Designing a nanobody against a bacterial acylphosphatase

The target is an acylphosphatase from Gammaproteobacteria; the sequence shown may be one domain of it.

Target sequence: MVRRREWRVCGRVQGVWFRGATRQQGRRLGVSGVARNRVDGSVQVIAEGSDEALQKLAQWLQVGPEHARVDSVVDIDPPSGETLDDGFYVA
Starting nanobody, numbered, like the target, straight along the chain: EVQLVESGGGLVQPGGSLRLSCVGSGRTLSNYVTGWYRQAPGQEPEFLARIFLSGSTNYADSVKGRFTISRDLAKSTVYLQMDYLKPEDTAVYYCNAFPPDSFEMAWGQGTQVTVSS

The structures and binding outcomes described here were all computed, and none has been tested in the laboratory.

1. The first variant carried a single change in CDR2, N58H. Given N58H, the model would expect binding that is greatly diminished. In the starting design, the binder's Asn58 hydrogen-bonded to the backbone of the target's Ala68 and packed against its Arg69. His58 kept both contacts and added a hydrogenbond to the backbone of the target's Glu66. What disappeared was elsewhere: the binder's Val33, in CDR1, no longer packed on the target's Val63. That loss may have contributed, but the contacts at position 58 itself do not explain so large a drop. Asn58 stayed.

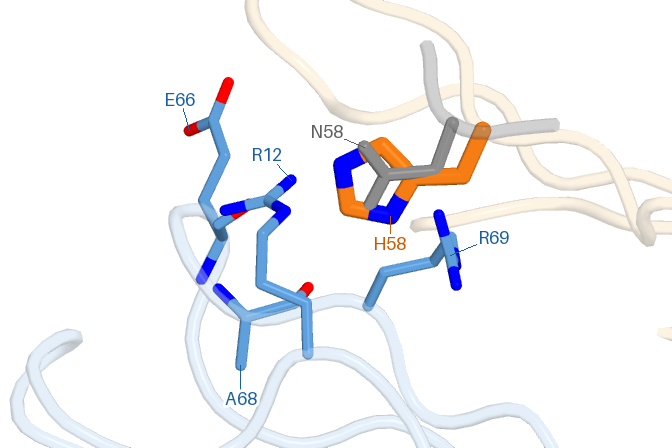
The target bound by the N58H variant, with the old side chain in gray, the new one in orange and the target's Arg12, Glu66, Ala68 and Arg69 in blue. These views use one predicted model apiece and draw its polar contacts as dashes; the discussion ignores those that don't recur across predictions.

2. The next variant combined S54W in CDR2 with F98Y and P100L in CDR3. Following these changes, the complex with the target was predicted to be far less stable. Before them, the binder's Ser54 hydrogen-bonded to the target's Glu66, Phe98 packed on Gln59, Trp60 and Val63, and Pro100 lay at the edge of Arg28. The model could not place the altered nanobody with confidence, so there are no reliable new contacts to compare, and the three changes cannot be told apart. None was kept.

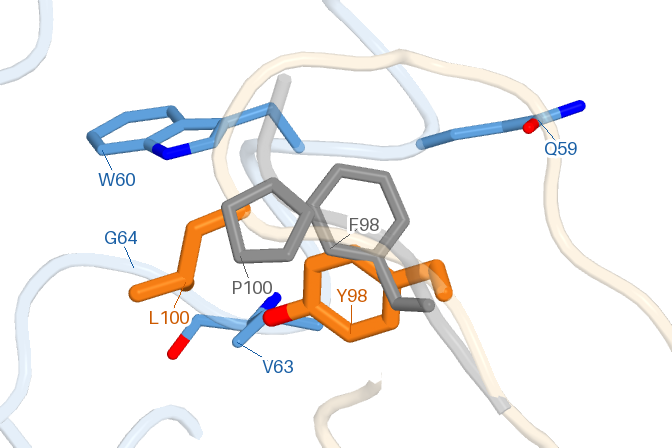
The F98Y and P100L changes, with the variant laid onto the earlier design's pose, near the target's Gln59, Trp60, Val63 and Gly64.

3. P100R then tested the CDR3 proline by itself. With P100R in place, binding to the target was predicted to be much weaker than for the best design so far. Pro100 had made only slight contact with the target's Arg28, so little direct contact was at stake. The variant again had no trustworthy placement, which leaves the cause open. One possibility is that a long, flexible side chain is a poor replacement for compact, rigid proline here. Pro100 was retained.

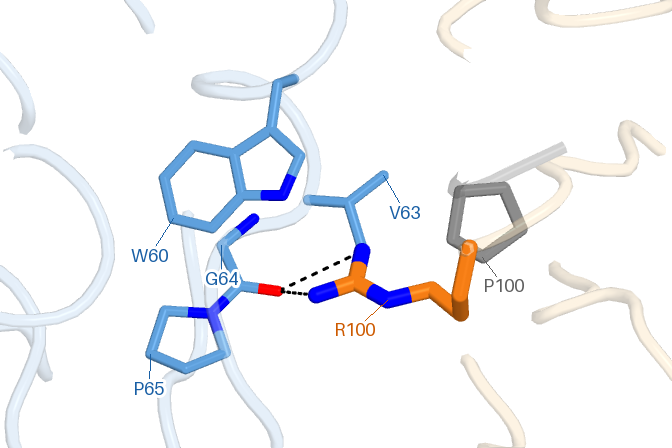
The target bound by the P100R variant, with the target's Trp60, Val63, Gly64 and Pro65 drawn.

4. F103Y changed another CDR3 residue, adding a hydroxyl group to an aromatic ring. The predicted binding outcome for F103Y, with the best design so far as the point of comparison, was a clear gain. Phe103 had packed on the target's Gln25, Arg28, Leu29, Lys56 and Trp60. Tyr103 kept all of that packing and added hydrogen bonds to Gln25 and Arg28. Elsewhere, the binder's Arg50 gained a hydrogen bond to the backbone of the target's Val70. The likely reason is that tyrosine keeps the ring while offering a polar group to polar neighbors. F103Y was carried forward.

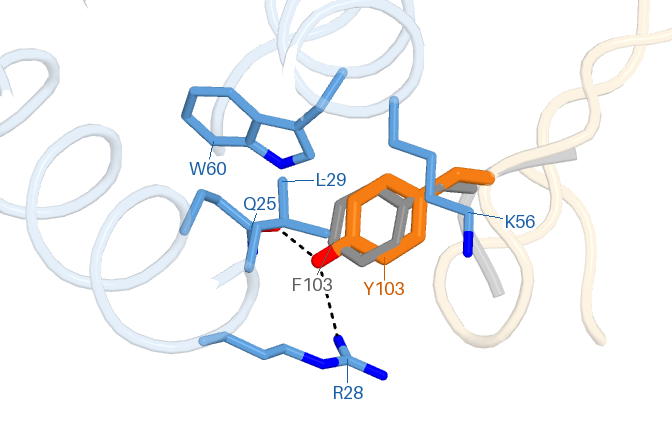
The target bound by the F103Y variant, with the target's Gln25, Arg28, Leu29, Lys56 and Trp60 drawn.

5. Building on Tyr103, a variant joined F52H and N58H in CDR2 with M105L in CDR3. Given these three changes, the model would expect binding that is greatly diminished. Phe52 had packed on the target's Pro65 and Glu66; His52 kept only Glu66. His58 gained a hydrogen bond to Arg12 and one to the backbone of Glu66, but gave up Asn58's bond to the backbone of Ala68. Leu105 still packed on Gln59 but lost Met105's contact with Gln62, and Tyr103 lost its hydrogen bond to Arg28. These losses fit the result, though they do not show which change was responsible. All three were dropped.

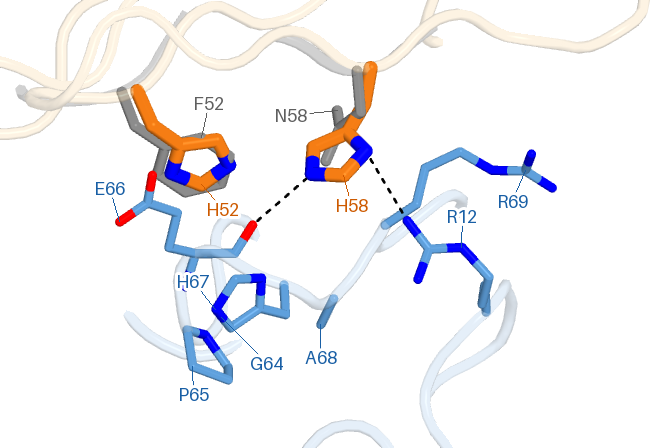
The F52H and N58H changes beside the target's Arg12, Gly64, Pro65, Glu66, His67, Ala68 and Arg69.

6. Another variant paired N31D in CDR1 with Y103F and M105L in CDR3. Following these changes, the complex with the target was predicted to be far less stable. Phe103 kept the ring's packing but lost the hydrogen bonds to the target's Gln25 and Arg28, and the binder's Arg50 lost its bond to the backbone of Val70. Leu105 gave up packing on Gln62, while its backbone hydrogen-bonded to Gln59. Position 31 had no steady contact before or after. Losing the tyrosine's polar contacts probably hurt, but the shares of the other two changes are unknown. The best design so far was unchanged.

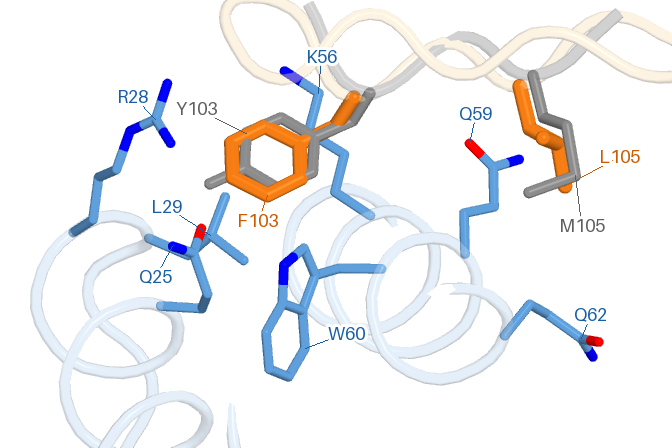
The Y103F and M105L changes beside the target's Gln25, Arg28, Leu29, Lys56, Gln59, Trp60 and Gln62.

7. V33A trimmed a CDR1 side chain. With V33A in place, binding to the target was predicted to be weaker than for the best design so far. Val33 had packed on the target's Val63, one greasy side chain against another; Ala33 only grazed it. The binder's Arg50 also lost its hydrogen bond to the backbone of Val70. The simplest reading is that alanine is too small to fill the space beside Val63. Val33 was kept.

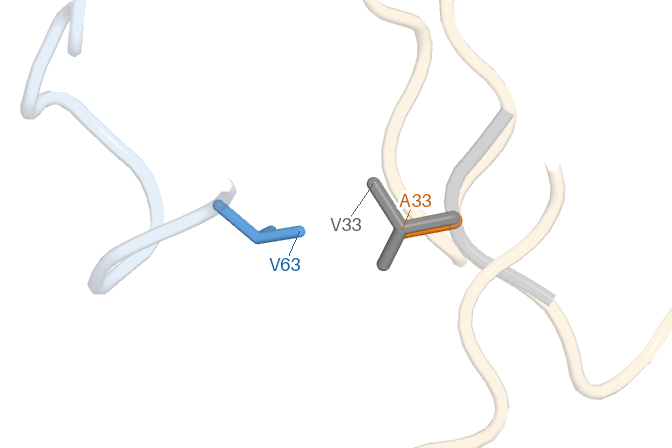
The target bound by the V33A variant, with the target's Val63 drawn.

8. Three CDR2 changes came next: F52G, S56K and Y59F. The predicted binding outcome for this set, with the best design so far as the point of comparison, was a large loss. Phe52 had packed on the target's Pro65 and Glu66, Ser56 had hydrogen-bonded to and packed on Glu66, and Tyr59 had only brushed Arg69. With no confident placement for the variant, its new contacts cannot be read. Removing the whole side chain at position 52 may have mattered, but the set does not isolate it. The changes were discarded.

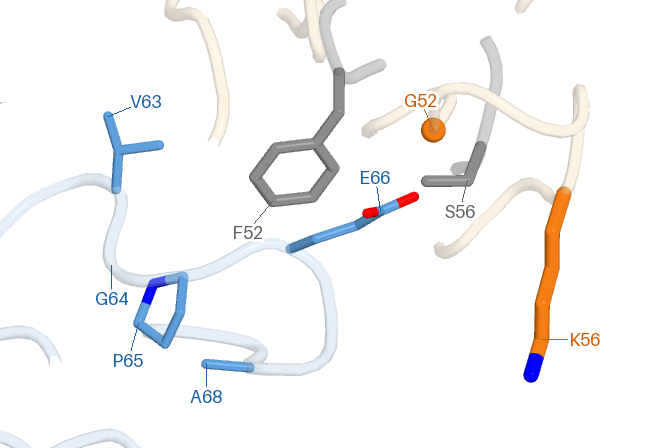
The F52G and S56K changes beside the target's Val63, Gly64, Pro65, Glu66 and Ala68.

9. F52R and N58E in CDR2 were then combined with M105Y in CDR3. Given these changes, the model would expect binding that is greatly diminished. Arg52 formed hydrogen bonds to the backbone of the target's Val63, Gly64, Pro65, Glu66 and Ala68. Yet Glu58 lost Asn58's hydrogen bond to the backbone of Ala68, Tyr105 lost Met105's contact with Gln62, the binder's Phe47 no longer packed on Arg69 and Asp71, and Arg50 lost its bond to Val70. The new arginine contacts apparently did not make up for this wider disruption. The best design so far stood.

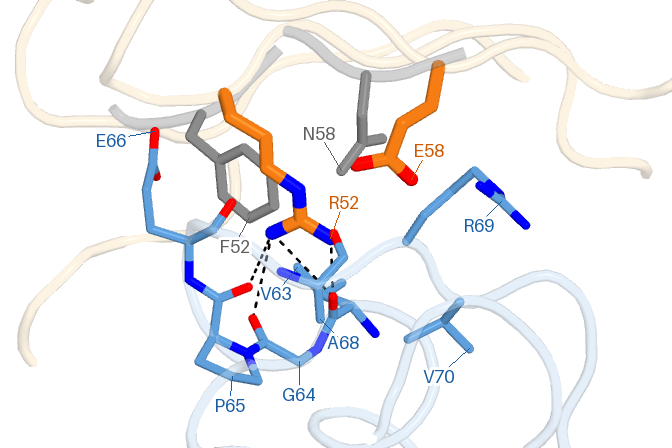
The F52R and N58E changes beside the target's Val63, Gly64, Pro65, Glu66, Ala68, Arg69 and Val70.

10. A further CDR2 set joined F52H, S56I and N58H. Following these changes, the complex with the target was predicted to be more stable. His52 packed on the target's Glu66 but no longer on Pro65. Ile56 lost Ser56's hydrogen bond to Glu66 while still packing there. His58 hydrogen-bonded to Arg12 and to the backbone of Glu66 and Ala68, and packed on His67, Ala68 and Arg69. The broader reach of His58 is the likeliest source of the gain, but the three changes were not separated. All three were carried forward, alongside Tyr103.

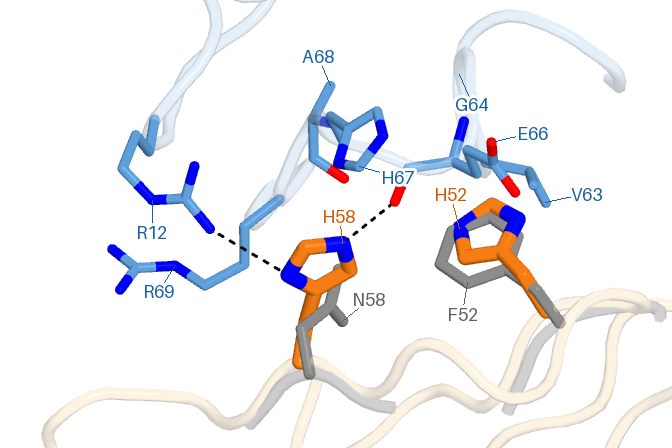
The F52H and N58H changes beside the target's Arg12, Val63, Gly64, Glu66, His67, Ala68 and Arg69.

11. The same three positions changed again with H52Y, I56G and H58E. With these in place, binding to the target was predicted to be much weaker than for the best design so far. The model gave no dependable placement, so the loss cannot be traced through new contacts. One plausible factor is charge, since Glu58 would put a negative side chain where His58 had sat close to the target's Glu66. His52, Ile56 and His58 remained.

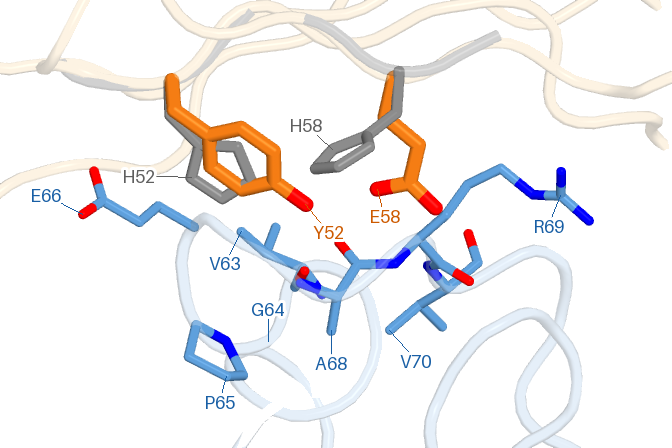
The H52Y and H58E changes, with the variant laid onto the earlier design's pose, near the target's Val63, Gly64, Pro65, Glu66, Ala68, Arg69 and Val70.

12. F98W swapped one CDR3 aromatic for a larger one. The predicted binding outcome for F98W, with the best design so far as the point of comparison, was a large loss. Phe98 had packed on the target's Gln59, Trp60 and Val63. Trp98 left the model without a confident placement, so the contacts cannot show what failed. Tryptophan's extra bulk may simply not fit. Phe98 was kept.

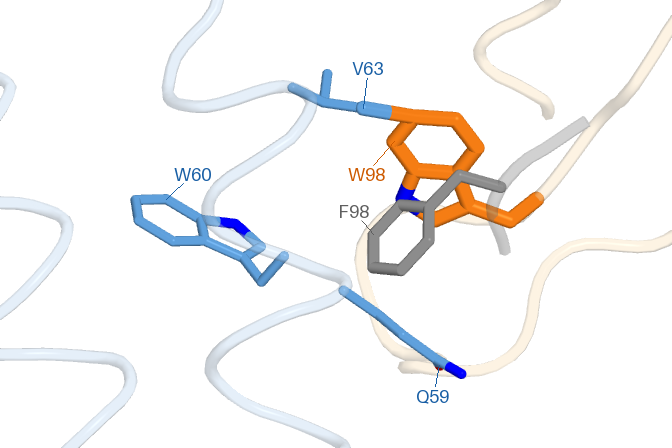
The target bound by the F98W variant, with the target's Gln59, Trp60 and Val63 drawn.

13. Y103A removed the CDR3 tyrosine's ring. Given Y103A, the model would expect binding that is greatly diminished. Tyr103 had hydrogen-bonded to the target's Gln25 and Arg28 and packed on both, as well as on Leu29, Lys56 and Trp60. Ala103 merely skimmed Gln59, and the backbone hydrogen bonds from the binder's Pro100 and Asp101 to Arg28 vanished too. Alanine is probably too small, and lacks the polar group, to replace any of this. Tyr103 stayed.

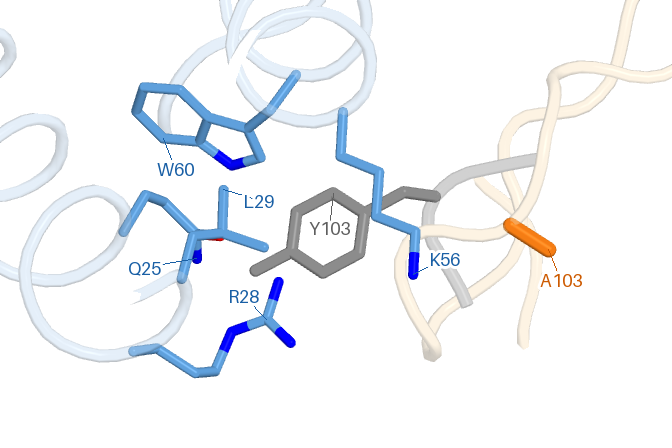
The target bound by the Y103A variant, with the target's Gln25, Arg28, Leu29, Lys56 and Trp60 drawn.

14. H58Q in CDR2 was combined with D101Y and S102R in CDR3. Following these changes, the complex with the target was predicted to be far less stable. Gln58 kept the hydrogen bonds to the backbone of the target's Glu66 and Ala68, but lost the one to Arg12 and the packing on His67 and Ala68. Tyr101 lost Asp101's backbone hydrogen bond to Arg28, and Pro100 and Tyr103 lost theirs to the same residue. Arg102 found no steady contact. The weakened grip on Arg28 probably mattered, though no single change can be blamed. None was adopted.

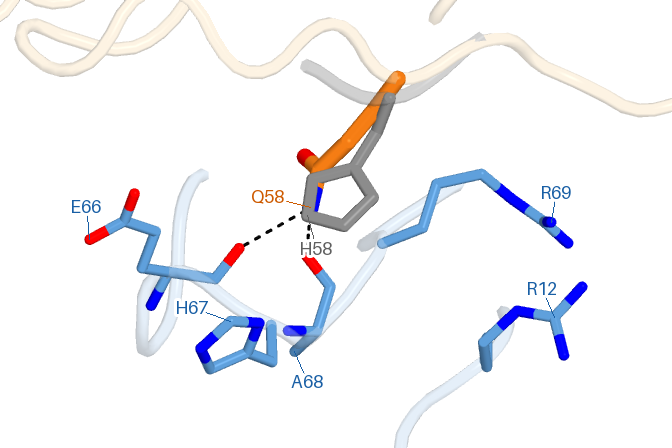
The H58Q change beside the target's Arg12, Glu66, His67, Ala68 and Arg69.

15. R50L and Y59R in CDR2 were joined by P100K in CDR3. With these in place, binding to the target was predicted to be much weaker than for the best design so far. Arg50 had hydrogen-bonded to the backbone of the target's Gln62 and Val70 and packed on Val63; Leu50, which cannot form such bonds through its side chain, held no steady contact. Arg59 still only touched the edge of Arg69. Lys100 lost Pro100's backbone bond to Arg28, and Asp101 and Tyr103 lost their bonds there as well. Losses on two sides of the interface fit the drop, without dividing the blame. The earlier residues were kept.

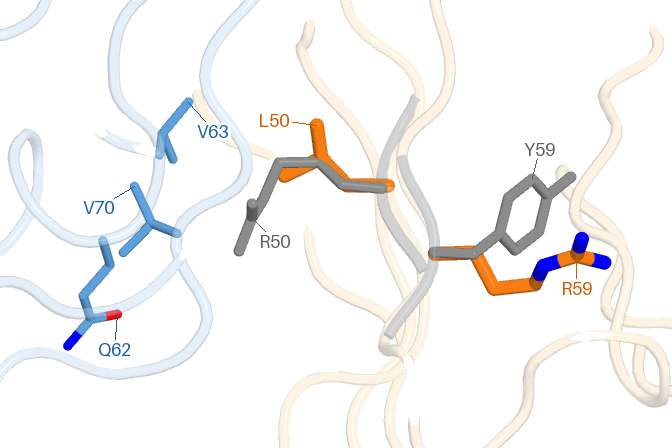
The R50L and Y59R changes beside the target's Gln62, Val63 and Val70.

16. Y59K tested the edge of CDR2 alone. The predicted binding outcome for Y59K, with the best design so far as the point of comparison, was a wash. Tyr59 had barely met the target's Arg69, and Lys59 did no more. With so little contact at stake, the side chain's identity probably matters little. Tyr59 was left in place.

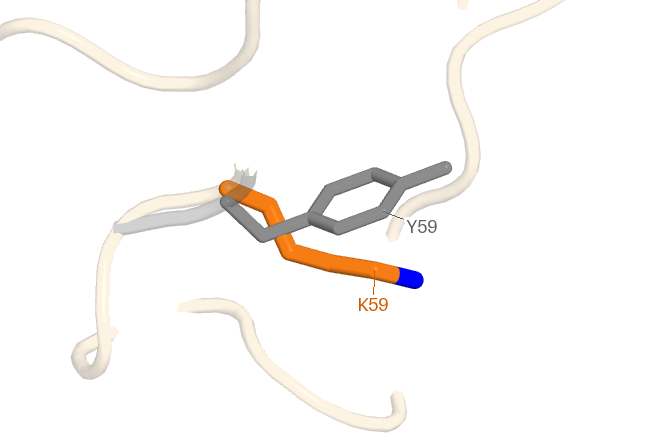
The Y59K change in the nanobody, where no target residue is close enough to be drawn.

17. S102T made a small change in CDR3, adding a methyl group. Given S102T, the model would expect binding that is essentially unaltered. Ser102 had made only marginal contact with the target's Lys56, and Thr102 did the same. The two side chains are similar in size and polarity, which fits the result. Ser102 was retained.

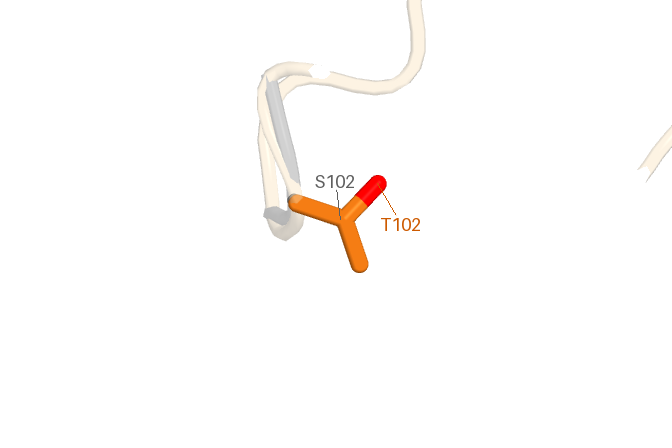
The S102T change in the nanobody, where no target residue is close enough to be drawn.

The best design overall was the one carrying F103Y, F52H, S56I and N58H together. It was predicted to bind far better than the starting nanobody.

Best design sequence: EVQLVESGGGLVQPGGSLRLSCVGSGRTLSNYVTGWYRQAPGQEPEFLARIHLSGITHYADSVKGRFTISRDLAKSTVYLQMDYLKPEDTAVYYCNAFPPDSYEMAWGQGTQVTVSS

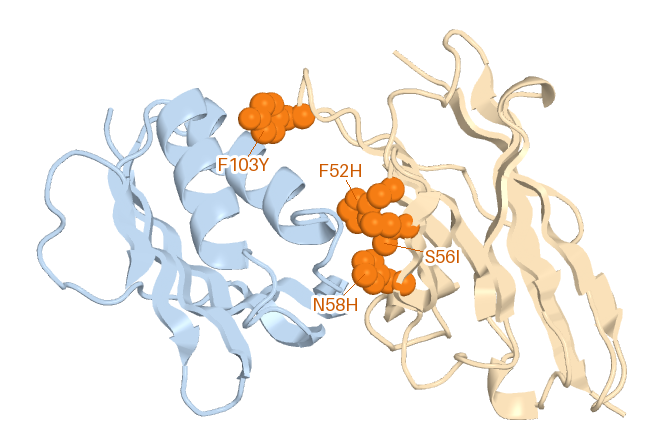
The whole complex, with the target in pale blue, the nanobody in pale orange and the side chains that differ from the start as orange spheres.

What this target wants from a binder

The predictions favor an aromatic residue with a polar group at position 103, where tyrosine can pack among the target's Gln25, Arg28, Leu29, Lys56 and Trp60 and hydrogen-bond to the first two. Phenylalanine was weaker there, and alanine much weaker. Position 98 favors phenylalanine against Gln59, Trp60 and Val63: tryptophan alone lost heavily, and tyrosine lost in a set. Valine at position 33 suits Val63 better than alanine does.

Position 100 favors proline. Arginine alone was costly, and leucine and lysine both appeared in losing sets. Keeping Arg50, which reaches the backbone of Gln62 and Val70, also looks sensible, although its replacement was tested only in company.

Around Glu66, the favored combination is His52, Ile56 and His58, and it is best treated as a unit. His58 alone lost heavily in the starting design, and His52 with His58 lost when Leu105 came along instead of Ile56. Glutamate at position 58 appeared only in losing sets, so a negative charge near Glu66 is a reasonable thing to avoid. Met105 is the safer choice, since leucine and tyrosine there also appeared only in losing sets.

Positions 59 and 102 sit at the margin. Lysine at 59 and threonine at 102 changed little, so the predictions favor spending effort instead on the residues that grip Arg28, Trp60, Val63 and the stretch from Glu66 to Arg69.